An arginine sat in the midst of this largely helical site, with a lysine and another arginine to one side and a stretch of leucines and phenylalanines to the other. The target was the U3 small nucleolar RNA-associated protein 6 N-terminal domain-containing protein from Aphanomyces astaci, and the binder was a nanobody, numbered here sequentially.

Target sequence: MADAVQYVMEKMIPELEDLQHLQIFTKDEVRQIVQKRRDFEYTMKRTPLRKVDCLRYIEYELNLDALRRQRKKRMGLTKLSLSDHSGMQRVHNIFDRALMKHRGDVDLWLQHIAFCKNTGSSKLLSKLFTK

Starting nanobody: QVQLQESGGGLVQAGGSLRLSCAASGSSFGTRFMTWYRQAPGKQREWVATMLSEVVKVYASSVEGRFTLSRDNAKNTVYLQMNSLKPEDTAVYYCNLLDDDDEYWGQGTQVTVSS

Predicted complex (target, then binder):
Amino acid sequence: MADAVQYVMEKMIPELEDLQHLQIFTKDEVRQIVQKRRDFEYTMKRTPLRKVDCLRYIEYELNLDALRRQRKKRMGLTKLSLSDHSGMQRVHNIFDRALMKHRGDVDLWLQHIAFCKNTGSSKLLSKLFTK
Amino acid sequence: QVQLQESGGGLVQAGGSLRLSCAASGSSFGTRFMTWYRQAPGKQREWVATMLSEVVKVYASSVEGRFTLSRDNAKNTVYLQMNSLKPEDTAVYYCNLLDDDDEYWGQGTQVTVSS
């Protein structure tokens, strides 16, 4: 693998294909998502990694997941798929990486814990819809 | 330089409501993260709530379900709606703005909840 960002981007391919196959996002929209995520992932490699850059990436992913949920609902899609879980897992991963670089930031830890409680609720809902 | 001004504090009876405001001058909230903290006498400052995005807000467990964040970008102001107030909510409430390499604090607004 030529660099670490490319490795991370390649792991996103199944989610992106799922979103495009379900027609939740167009091919052009997926291309824009890839570009934004690549830019954020390069920022995550900076030394020193700033907390605000992590929060900007988190914000982007949360807004994207909100748009995905809105479109899925409007389209009447109810079946769970890979992309229903990927966005929140990515946000957790970004928090984890931020906390590794900001271990003494108690408030960032508390924010992550509060977010995990929200994701736990989403996880319970996902189990119900899997049937 | 960014300046933050809290307002909306006061004396209220238990079970009542208050809405705190934090207005920023010199910058907009569009690229910045606002957090509310509180500090009761003799205690350490406590995280209360953060707006992670326009649709996702996170709250301390002690206030979840009772406090609500909102933002008015046109007025460059963040609000903390505090409902079902309890005596233990008595504190000075501070807004905090995180932007790039800078962190800004307001002067605080006193909230007192009587039984």

All structures were predictions, and every effect on binding was computed from them rather than measured.

That central arginine was the target's R56, initially met by the binder's T31, F33, D99 and D100. The binder's CDR2 covered the target's L62, F95 and F115, while framework residues Y37 and W47 lay against the helix bearing the target's D107.

Per the model, V56Y probably enhanced recognition of the target. The CDR2 valine had rested on the target's L62 and F115. Tyrosine kept both, reached M88 and hydrogen-bonded to D65 and R69, suggesting room for a large ring with a polar tip. Although the binder's S53 lost contact with the target's E59, this mutant became the incumbent, the design to beat.

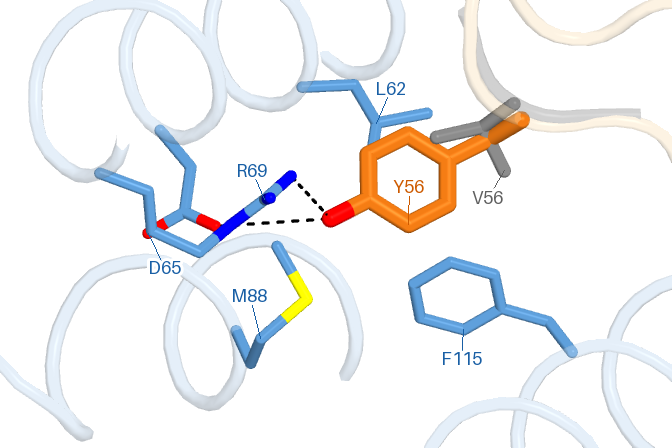
V56Y, with the old side chain gray, the new one orange, and target residues L62, D65, R69, M88 and F115 blue. Only one of the repeated predictions is pictured each time, with dashes for its possible hydrogen bonds; some don't hold up in repeat predictions, and the text doesn't count them.

The V58I mutant performed worse than the incumbent in the prediction. Either side chain at this CDR2 position touched the target's Q111, A114 and F115, but the binder's T50 lost its packing against Q111 and its L52 left F95. The extra carbon may have nudged these neighbours away.

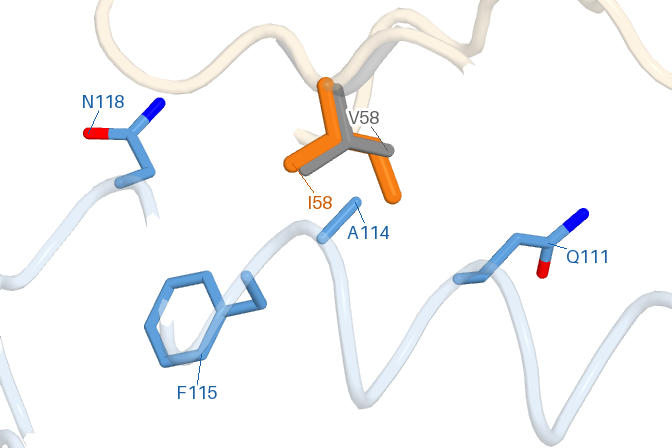
V58I beside target residues Q111, A114, F115 and N118.

With L98V in the binder, predicted affinity fell sharply. The CDR3 leucine had lain against the target's K51 and V52, whereas valine only grazed V52, apparently too short for the gap. New contacts, including a salt bridge from the binder's R45 to the target's D107, did not compensate.

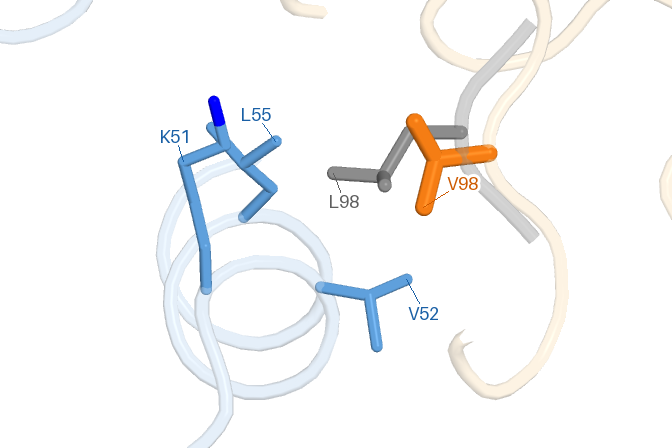
L98V beside target residues K51, V52 and L55.

F33M/Y59R/D100L greatly destabilized the modelled complex, leaving no reliable pose. It removed a CDR1 ring lying across the target's V52, L55, R56 and E59, a CDR2 tyrosine brushing A114, and CDR3 salt bridges to R50 and R56. No single replacement could be blamed.

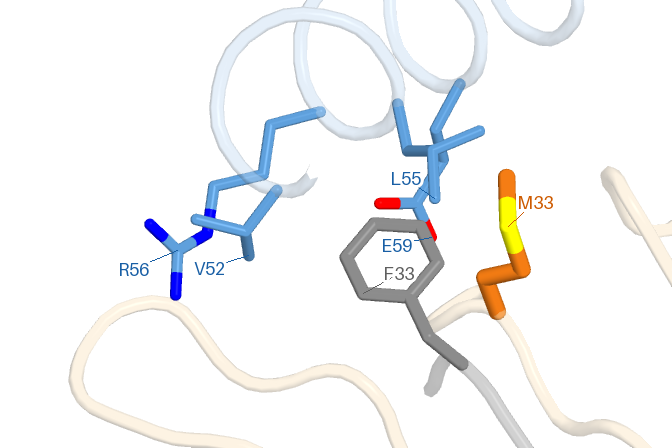
F33M beside target residues V52, L55, R56 and E59.

According to the model, S53Y probably impaired recognition severely. The small CDR2 serine had sat against the target's L62, and with tyrosine the binder could not be placed confidently. The ring may have been too bulky so close to the helix.

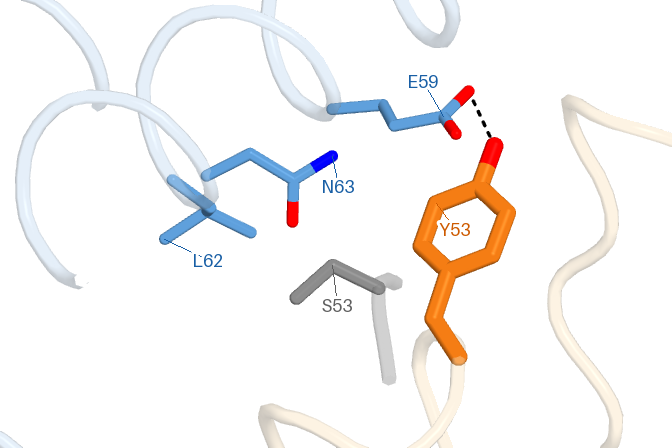
S53Y beside target residues E59, L62 and N63.

R32A/F33P/S53P was predicted to perform on par with the incumbent. In CDR1, alanine gave up a salt bridge to the target's E59, and P33 kept only V52 and L55. In CDR2, P53 merely skimmed E59. The pose shifted, moving the binder's L52 from the target's L62 and F95 to L55 and R56, which perhaps offset the losses. The incumbent stayed.

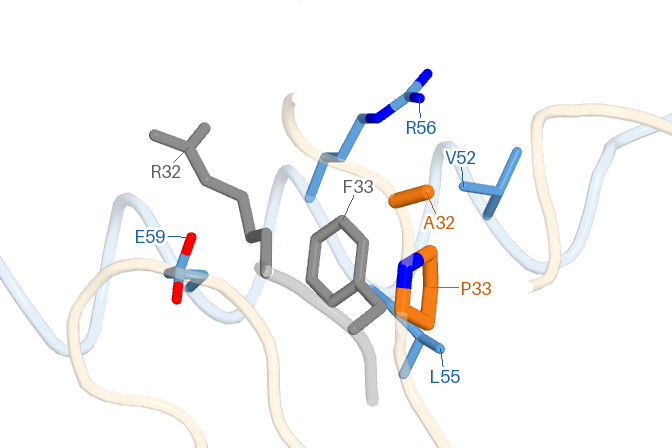
F33P and R32A beside target residues V52, L55, R56 and E59.

When L52F/Y56G/Y59N went into CDR2, computed affinity dropped. F52 kept the target's F95 but exchanged L62 for L55 and Q111, and N59 brushed A114 as the tyrosine had. G56 surrendered the ring's hydrogen bonds and nearly all its packing, a plausible cause that this combination could not isolate.

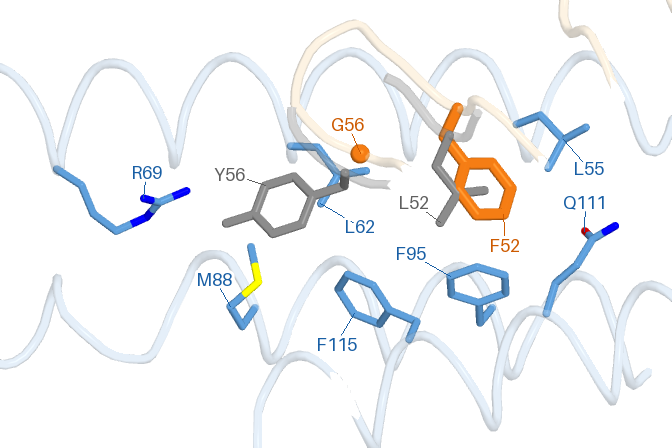
L52F and Y56G beside target residues including L55, L62, F95 and F115.

V55Q strongly destabilized the predicted complex. This CDR2 valine had scarcely reached the target's A66, and glutamine settled against it more fully. The contacts did not explain the loss, a reminder that more contact need not mean a better design.

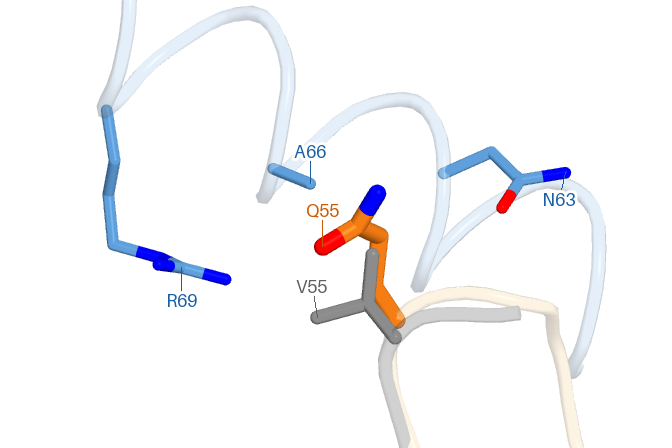
V55Q beside target residues N63, A66 and R69.

By the model's account, D102G probably improved recognition. Neither residue at this CDR3 position held steadily to the target. The binder's D101 even lost its salt bridge to the target's R50, and its D100 came near the like-charged D53. The contacts gave no reason for the gain, though glycine may have relaxed a very acidic loop. This mutant became the incumbent, carrying V56Y with it.

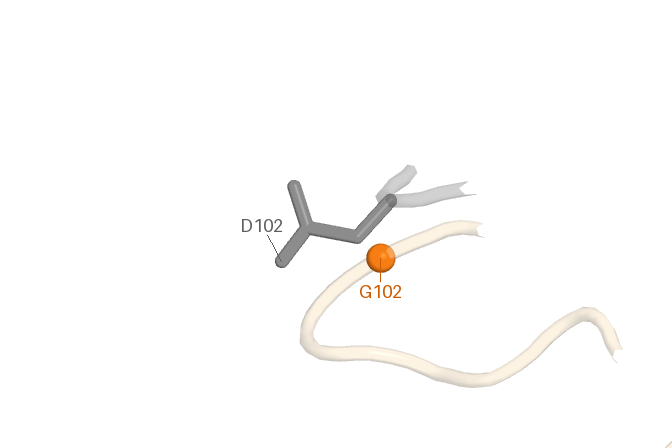
D102G, with no target residue close enough to be drawn.

Against the target, the S53T mutant was computed to do worse than the incumbent. Threonine kept the contacts serine now made with the target's E59 and L62, and added N63. However, the binder's L52, Y56 and L98 lost the target's F95, F115 and K51, respectively. Even one added methyl seemed to disturb the fit.

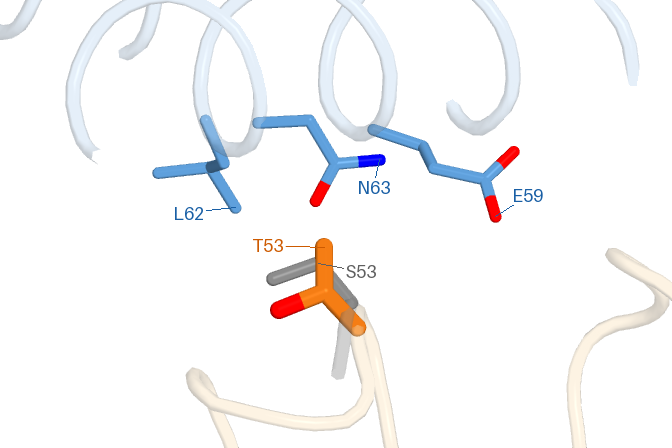
S53T beside target residues E59, L62 and N63.

Putting D99Y into the binder lowered its expected affinity. The CDR3 aspartate had formed a salt bridge with the target's R56, while tyrosine just brushed V52. An uncharged ring was presumably a poor substitute at this basic patch.

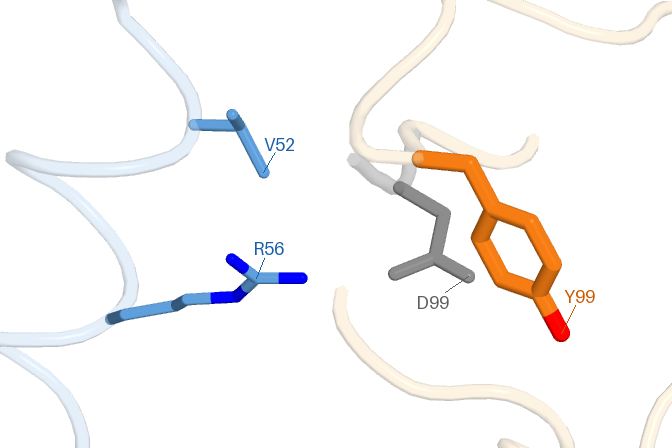
D99Y beside target residues V52 and R56.

L98W destabilized the complex in the model. Tryptophan retained the target's K51 but not V52, which the binder's F33 also lost. Together with the valine mutant, this suggested that leucine had the size and shape to reach both K51 and V52.

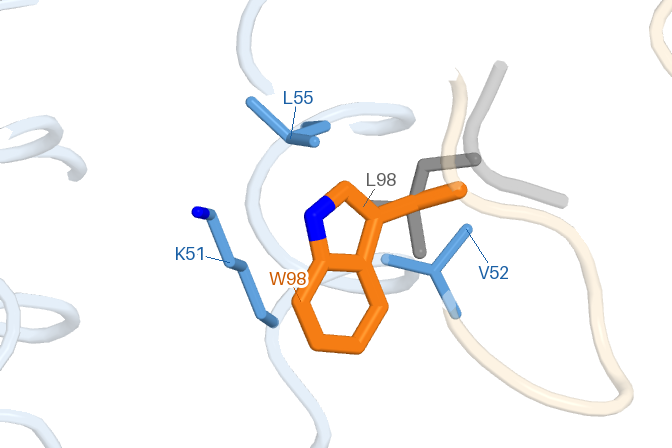
L98W beside target residues K51, V52 and L55.

Per the model, S53E probably did serious harm to recognition, and no trustworthy pose emerged. Serine had nestled against the target's E59 and L62, so glutamate would have brought both length and a negative charge next to another acid. Crowding would also fit the tyrosine and threonine results, while proline, tolerated in a shifted triple mutant, was compact.

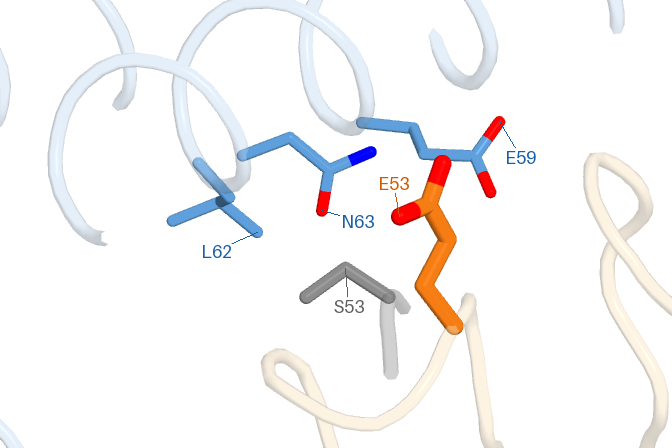
S53E laid onto the earlier design's pose, beside target residues E59, L62 and N63.

The F33L/L52P/D100G mutant fared far worse than the incumbent, with no dependable predicted pose. It altered all three CDRs: the ring over the target's V52, L55, R56 and E59, the leucine on L62 and F95, and the aspartate paired with R50 and R56. Their separate costs remained unknown.

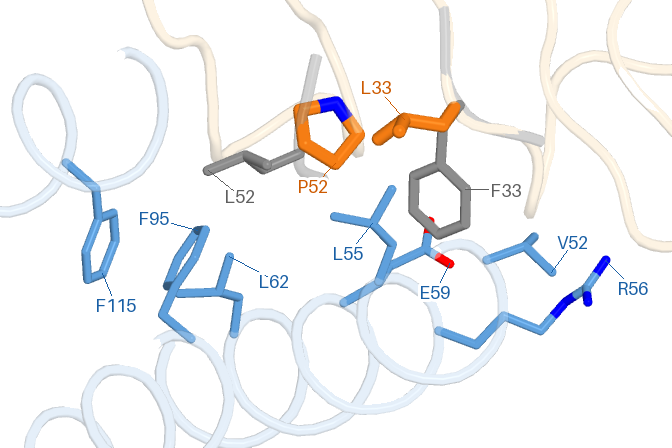
F33L and L52P laid onto the earlier design's pose, beside target residues including V52, R56, L62 and F95.

With V58A in the binder, modelled affinity fell steeply. Valine had fitted among the target's Q111, A114 and F115, but alanine hardly reached A114, and the binder's L52 and S53 slipped off the target's F95 and L62. Since isoleucine had also lost, the space appeared to be valine-sized.

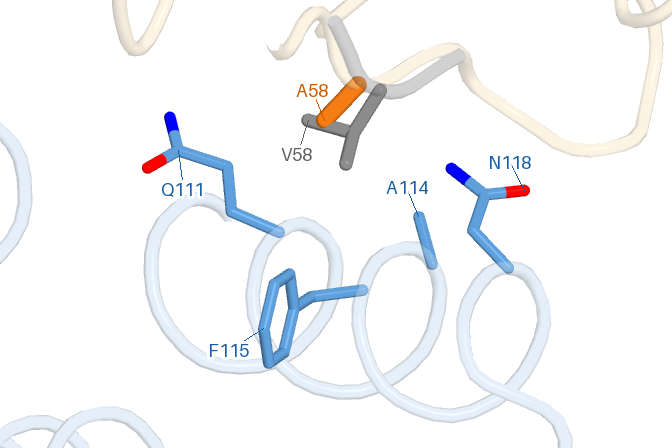
V58A beside target residues Q111, A114, F115 and N118.

V55G/Y56I/D99E badly destabilized the computed complex, and no pose was convincing. The replacements removed a light touch on the target's A66, swapped out the ring that met L62, M88, F115 and R69, and lengthened the acid paired with R56. Any of them could have contributed.

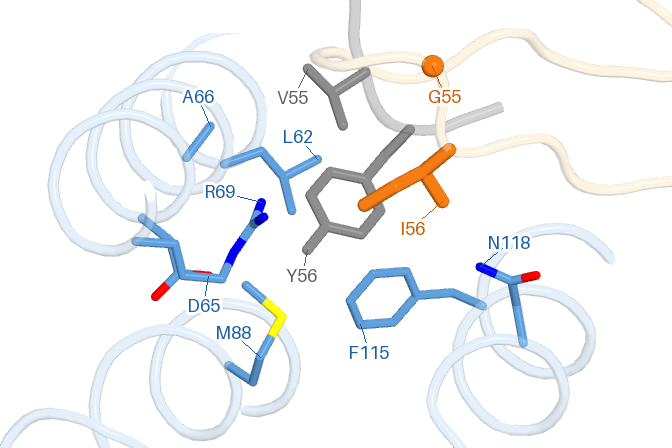
Y56I and V55G beside target residues including L62, A66, R69 and F115.

In the model, F29S/R32Y/K57A probably strengthened recognition. In CDR1, S29 grazed the target's R56, where phenylalanine had made no steady contact, and position 32 had no lasting partner before or after. In CDR2, A57 lost the lysine's backbone hydrogen bond to the target's N118. The gain may have been indirect, since the binder's T31 now leaned on the target's R56, its Y37 hydrogen-bonded to D107, and its E103 formed a salt bridge with K51. All three replacements were kept, and none could be credited alone.

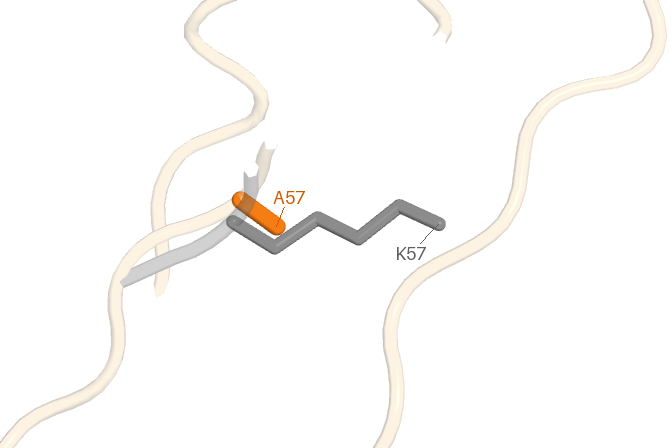
K57A, with no target residue close enough to be drawn.

That mutant, F29S/R32Y/V56Y/K57A/D102G relative to the start, was the best overall. It was predicted to bind far better than the starting nanobody, with a confidently modelled interface.

Final nanobody: QVQLQESGGGLVQAGGSLRLSCAASGSSSGTYFMTWYRQAPGKQREWVATMLSEVYAVYASSVEGRFTLSRDNAKNTVYLQMNSLKPEDTAVYYCNLLDDDGEYWGQGTQVTVSS

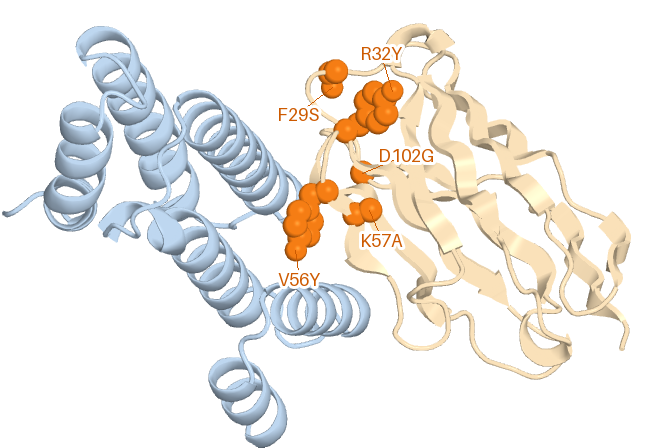
The whole final complex, with the target pale blue, the binder pale orange, and side chains that differ from the start as orange spheres.

For this target, the predictions favored a closely fitted hydrophobic CDR2: a tyrosine at binder position 56 over the target's L62 and F115, valine at 58 against Q111, A114 and F115, and a small serine at 53 beside E59. At the basic end, they favored leucine at binder position 98 against the target's K51 and V52, and CDR3 acids facing R50, K51 and R56, with aspartate preferred to tyrosine at 99 and glycine to aspartate at 102. The binder's F33, L52 and D100 also carried the interface but were never changed alone, and its Y37, W47 and T50 held the target's D107 to A114 stretch without being tested. The predictions argued against bulk or negative charge at binder position 53, glutamine at 55, resizing 58 or 98 in either direction, and, in most cases, replacing several contact residues at once.